User: The target is a bacterial DUF1697 domain-containing protein, and the binder is a nanobody, numbered sequentially along its chain.

Target: MARLFAFLRAINVGGHTVSMGRLQQVCTQLGCAGAETFLASGNVIFTSRSAGGAALEKRLATGLEAALGFPVDVFLRTPAELAALAGPHPFSAADEAEAHALFVGLLHAAPAAAAVDRIMTLRSATDDFHLRGRELWWLRRTQESAGKLVNGTFEKALGASATFRNVTTLRRLAARYGVGGA

Starting nanobody: EVQLQASGGGLVQAGGSLRLSCAASGRVSSSDVFAWFRQAPGKEREFVTAIYGGGGGTSYTDSVKGRFTISRDNAKNTVYLEMNSLKPEDTAVYYCATRSAGFPGIDFEPGNFSYWGQGTQVTVSS

A model of the two together, with the target as the first chain:
């Protein structure tokens, strides 16, 4: 049995409200053993015989949509993957210290070169990006971006779904579950 | 550019009630997300509650659920926090904050919010 971290897209956004208790119940009914929620942003932690992967992501997304009545996308990470997210990032420590925030866009798969190129066109004096593996790292330097950076902007450029988390949330989650040698 | 002004704090006995207000001005949309955070002495600023625009619902941290109610009046660009059954552990400076509806970071971390009001002190005596 291994622990998995599920990051859900579309929970409590755009009129799709789900209590964390209901989310826990639905995940348990879908076979997510020992399901727990972390904060109110659609983070679910459970144990599984599976090491994760796209098939499990798809199965959970299908089950969640059926139970909740609206599309929900699921992005799974292993403990080792979460440790990497909570560890060194592609920007400098000085960049992070001076920034308004640092976000991670979680993807299902590493983007193609064309998608990377499209993301890089979104760079400006206020926002910088790195793609590494199946993560879109987003450094937000100021409290307002020079352009309109909404979820649809990123997903259009990627040609794929993404869900975003503040790196602080990922670090809190890693610490909560003893991940990454903290 | 958004300016937020929080008010309504004060001293109250345990079990009492207060109503906080957060008046927004500037480039404010009825679809924007508003949140209340609080910071007790010696602690980090923590999420309390949020209200989504367009009837998108509310979210509450567990410790205030059933006691606190967030609401909004879009005509006045004002968000309210009704606090009932107050406890000494609710003592804190309360801050309102906002972010755009389409902002990709869905967490309730302080860095997910672009604009912040001045705090208003709530003190609950035992």

All structures and effects here come from prediction and may not match real binding.

Do F108L and F113L, both in CDR3, make the nanobody bind better?

Expert: No, predicted binding is far worse. In the parent sequence, F108 rests against target A40 and the F113 backbone hydrogen-bonds to target H100. With both rings replaced, no reliable pose emerges, and this step cannot separate the two effects.

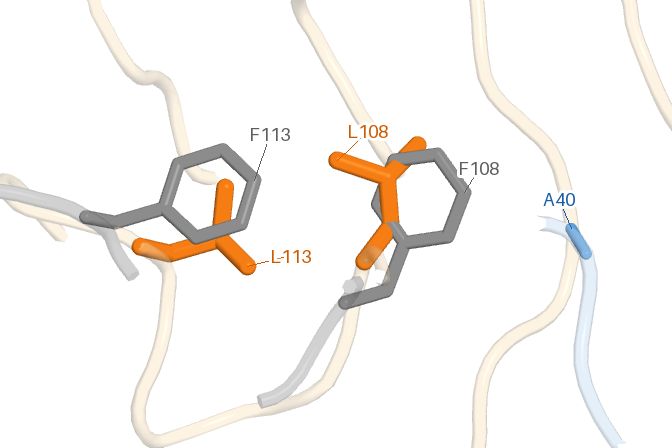
F108L and F113L near target A40, with old side chains gray, new ones orange and target residues blue. Throughout, dashed lines are the polar contacts of just the one model drawn; only those that persist from model to model count as bonds in the text.

User: Does Y52H in CDR2, with Y115F in CDR3, outperform the parent sequence?

Expert: It does in the predictions, and both replacements carry forward. H52 keeps tyrosine's packing and backbone hydrogen bond at target N12 and adds contact with V13, so the smaller ring may fit this loop better. F115 still lies against target E144 but lacks the hydroxyl that bonded to it.

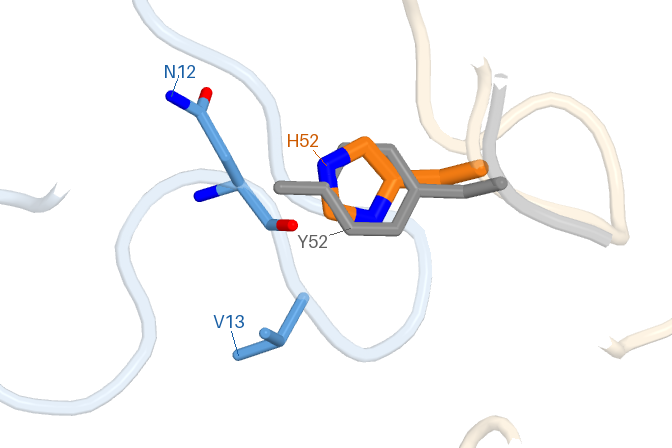
Y52H beside target N12 and V13.

User: Tell me if F108L alone compromises binding.

Expert: Yes, predicted binding is severely compromised, with no dependable pose, so F108 stays. Its modest contact with target A40 hardly explains that; the ring may help hold CDR3 in shape.

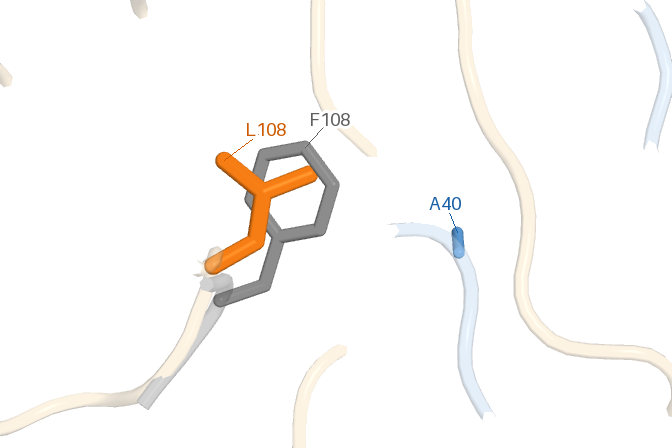
F108L laid onto the earlier design's pose, near target A40.

User: Can S100Y in CDR3 be regarded as beneficial?

Expert: Yes, it is predicted to help, and it joins the parent sequence. Serine makes no stable target contact, whereas tyrosine packs against target K148 and L149 and hydrogen-bonds to the L149 backbone. Its length and polar tip seem to suit that loop.

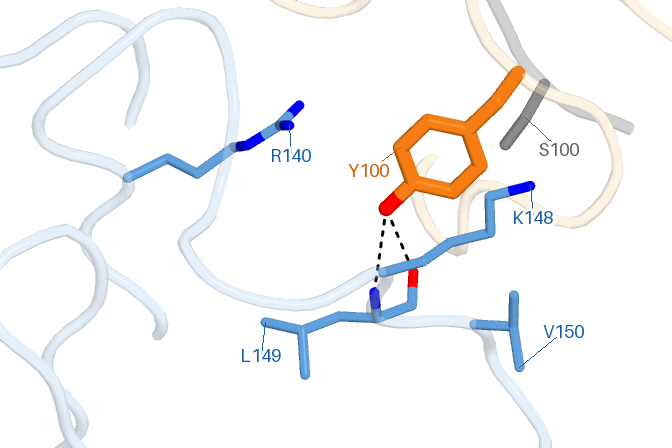
S100Y with target R140, K148, L149 and V150.

User: How do P104W and N112D in CDR3 affect recognition of the target?

Expert: Predicted recognition suffers, so neither is kept. P104 nestles among target W138, L149, V150, F154 and F164. Tryptophan, perhaps too bulky there, lies instead against target R9, A10 and V13 as the pose shifts, and binder Y100 loses L149. D112 keeps the hydrogen bond to target N166 but loses packing on target F103.

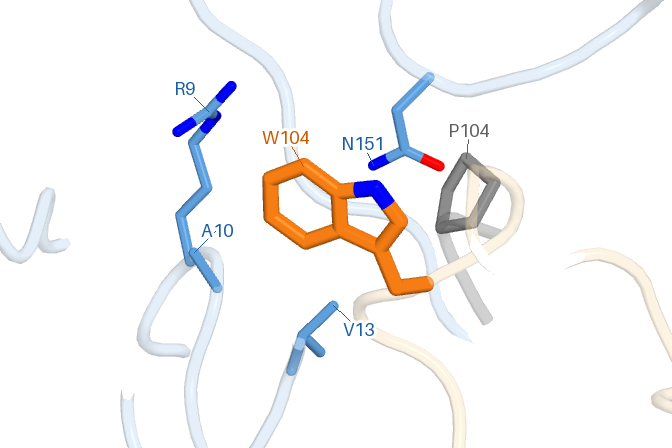
P104W near target R9, A10, V13 and N151, with the old binder laid onto the new pose.

User: Does reverting with F115Y improve binding?

Expert: No, predicted binding stays about the same, and F115 remains. The restored hydrogen bond to target E144 apparently adds little, which suggests that Y52H supplied the earlier gain.

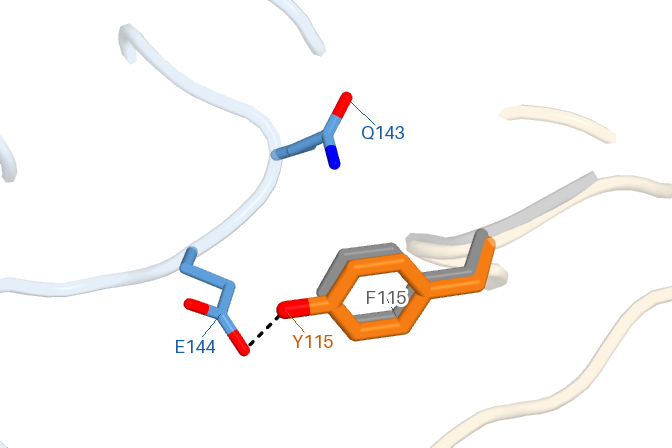
F115Y beside target Q143 and E144.

User: Is it correct that G111S in CDR3 outperforms the parent sequence?

Expert: No, predicted performance is on par, so glycine stays. Serine gains a hydrogen bond to target N166, while binder positions 111 and 113 lose their backbone bonds to target H100, plausibly an even trade.

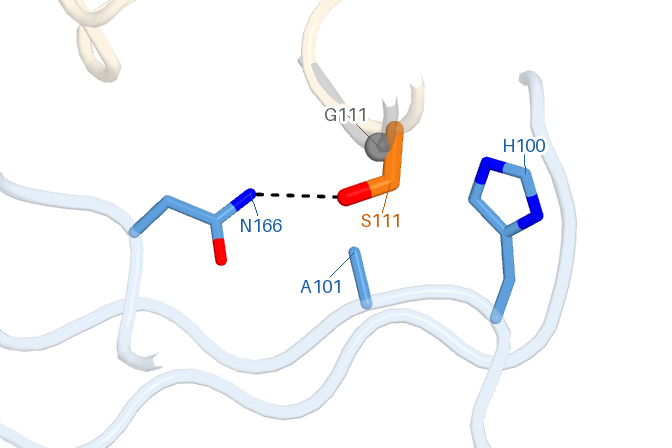
G111S with target H100, A101 and N166.

User: Tell me whether Y100F with G105I, both in CDR3, compromises binding.

Expert: Yes, heavily in the predictions, and the pair is dropped. Lacking the hydroxyl, F100 keeps target K148 but loses L149. Isoleucine presses on target F103, F164 and R165, where glycine only grazes the two rings. Binder F103, P104 and I106 each lose contacts, suggesting crowding, though either replacement could be responsible.

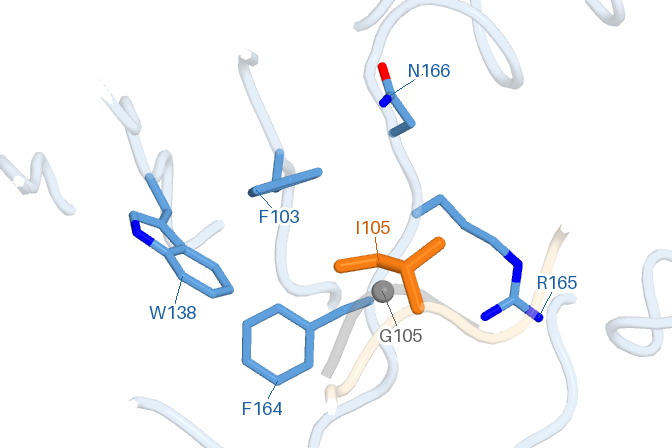
G105I among target F103, W138, F164, R165 and N166.

User: Is G56S in CDR2 beneficial for engaging the target?

Expert: No, it is predicted to be inconsequential and is not adopted. Glycine's backbone hydrogen bond to target T17 gives way to glancing contact with G15 and T17, so that bond seems dispensable.

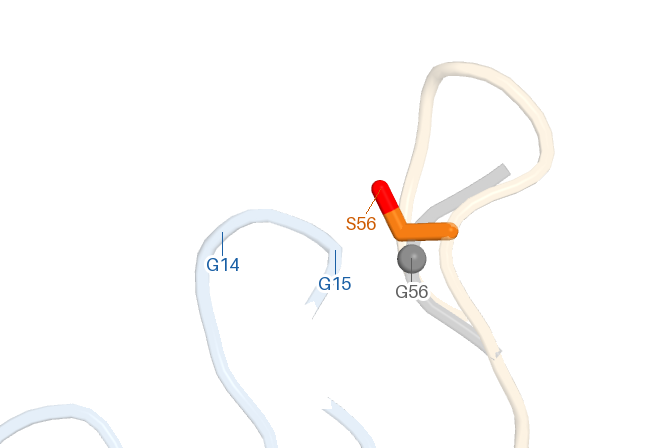
G56S near target G14 and G15.

User: What do P104Y and D107F in CDR3 do to recognition?

Expert: Predicted recognition suffers badly, with no credible pose, and both are discarded. Tyrosine may overfill proline's hydrophobic site, while phenylalanine cannot reproduce aspartate's hydrogen bonds to target T169 and the N166 backbone.

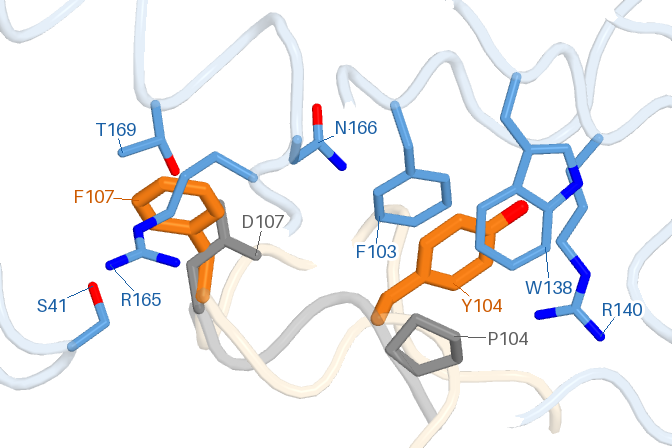
P104Y and D107F laid onto the earlier design's pose, near target F103, W138, N166 and T169.

User: Do G55R in CDR2 and I106E in CDR3 make it bind better?

Expert: Yes, predicted binding goes up, and both enter the parent sequence. Position 55 only brushes target G15, before and after. I106 packs against target S41 and R165, whereas E106 lies along R9 and hydrogen-bonds to the A10 backbone. An acid may suit these arginine-flanked surroundings, but neither replacement is tested alone.

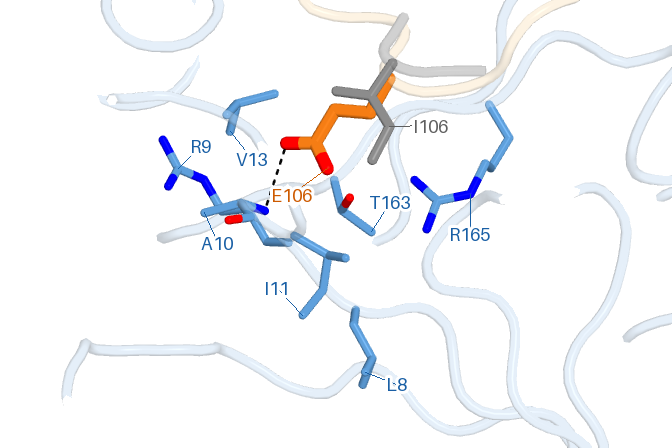
I106E with target R9, A10 and R165.

User: Does F103L with S114R, both in CDR3, outperform that parent sequence?

Expert: No, it is predicted to underperform greatly, finding no convincing pose, and is set aside. Binder F103 packs against target F103, W138 and R140, a surface leucine may cover poorly. S114 hydrogen-bonds to the target Q143 backbone, where arginine might be too large.

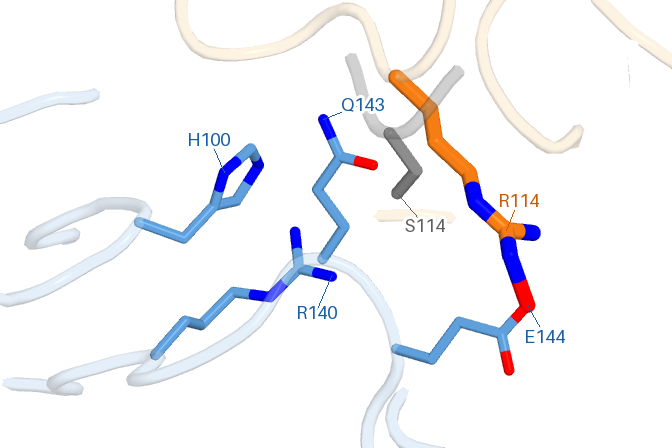
S114R near target H100, R140, Q143 and E144.

User: Do Y100E and N112Y in CDR3 compromise binding?

Expert: Yes, predicted binding falls steeply and the pose becomes uncertain, so neither stays. Glutamate removes the ring lying against target K148, L149 and V150. Tyrosine may not fit where the compact N112 touches target F103 and hydrogen-bonds to N166.

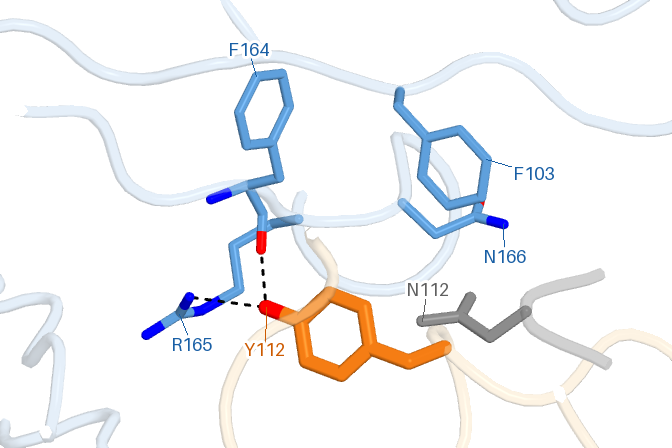
N112Y with target F103, F164, R165 and N166.

User: Can H52L in CDR2 with E106K in CDR3 be considered beneficial?

Expert: No, the pair is predicted to be very detrimental, without a trustworthy pose, and is not kept. Leucine's side chain cannot replace histidine's hydrogen bond to the target N12 backbone. Lysine reverses the charge beside target R9, which could cause repulsion.

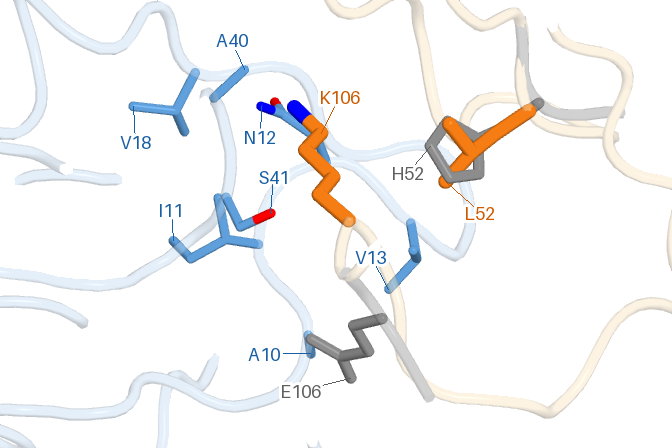
H52L and E106K laid onto the earlier design's pose, near target A10, N12 and V13.

User: Help me understand how F108R and G111P in CDR3 affect recognition.

Expert: Predicted recognition is much poorer, so the parent sequence stands. F108 now only skims target A40 and S41, while arginine packs against N12 and A40 and bonds to the A40 backbone. However, P111 touches target N166 in place of glycine's bond to H100, and binder D107 loses its bond to T169. Either replacement might distort CDR3.

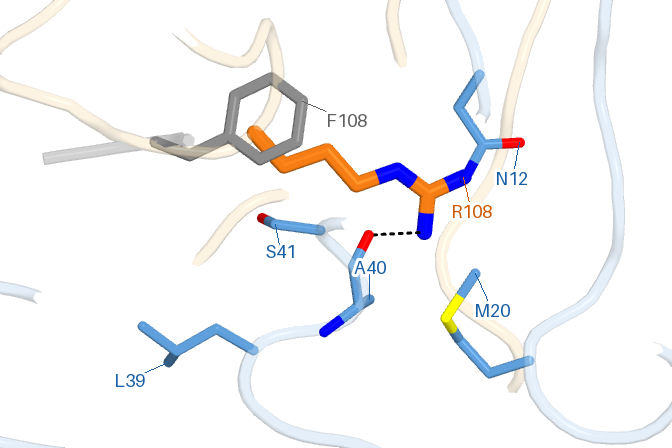
F108R with target N12, A40 and S41.

User: Do S59Y in CDR2 and E109Y in CDR3 improve binding?

Expert: No, predicted binding is far weaker, and both are dropped. Y59 packs against target N12 and A40, which serine scarcely reaches, and hydrogen-bonds to N12. Y109 hydrogen-bonds to target T169 and R172 but cannot form glutamate's salt bridge to R172. The bridge from binder framework residue E44 to R172 also disappears, so lost charge pairing may outweigh the gains.

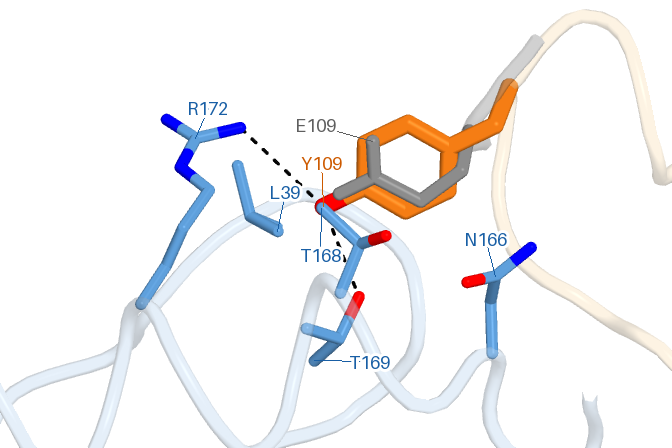
E109Y with target N166, T168, T169 and R172.

User: Is it correct that E106Q with G111M, both in CDR3, beats the parent sequence?

Expert: No, it is predicted to fall far short and is discarded. Q106 leaves target R9 but hydrogen-bonds to T163 and the backbone of L8, A10, I11 and S41. M111 keeps the bond to target H100 and adds packing on A101. Those gains do not explain the result, though binder D107 and E109 both lose packing on target N166.

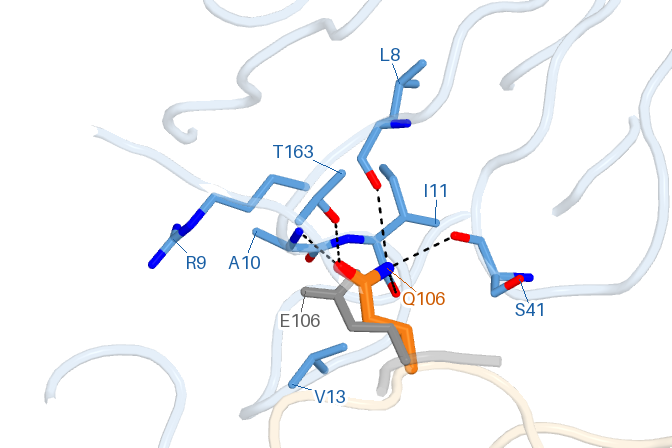
E106Q among target L8, R9, A10, I11, S41 and T163.

User: Tell me if D107I in CDR3 compromises binding.

Expert: Yes, drastically in the predictions, with no reliable pose, so D107 stays. Aspartate sits against target R165 and hydrogen-bonds to T169 and the N166 backbone. Isoleucine offers neither charge nor side-chain hydrogen bonding, which this polar site appears to need.

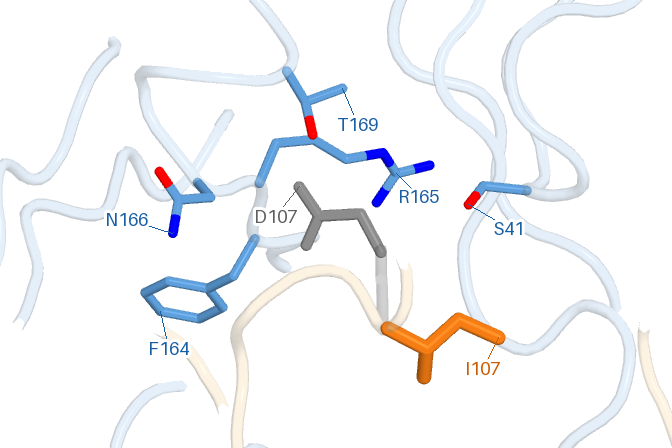
D107I laid onto the earlier design's pose, near target R165, N166 and T169.

User: Which design is best overall, and what does this target want?

Expert: The best carries Y52H, G55R, S100Y, I106E and Y115F. It is predicted to bind far better than the start, with a confidently modelled interface.

Its sequence: EVQLQASGGGLVQAGGSLRLSCAASGRVSSSDVFAWFRQAPGKEREFVTAIHGGRGGTSYTDSVKGRFTISRDNAKNTVYLEMNSLKPEDTAVYYCATRYAGFPGEDFEPGNFSFWGQGTQVTVSS

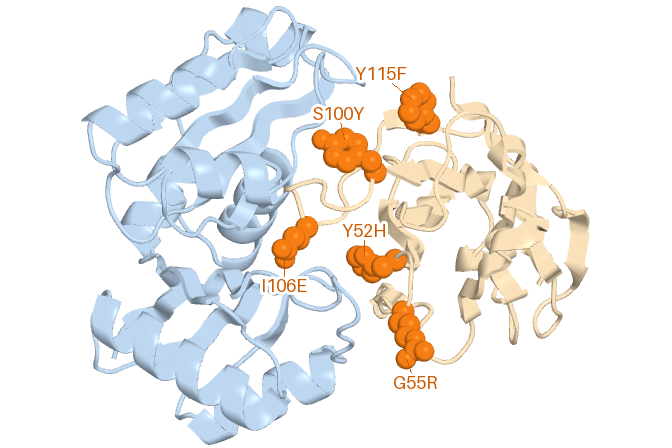
The final complex, with the target pale blue, the binder pale orange and side chains that differ from the start as orange spheres.

The predictions favor an interface carried mainly by CDR3. On the hydrophobic side, they favor binder Y100 against target K148 to V150, and binder F103 and a compact P104 around target W138. On the polar side, they favor acids: binder E106 by target R9, D107 by N166 and T169, and E109 and E44 paired with R172. Binder H52 suits the target N12 loop, and F108 is worth keeping despite its slight contact.

Serine at binder position 56 or 111 and either ring at 115 look tolerated. The clearest replacements to avoid are F108L and D107I. Bulk at 104, 105, 111 or 112 and loss of the acids at 106 or 109 also look unfavorable, though that evidence comes only from paired replacements.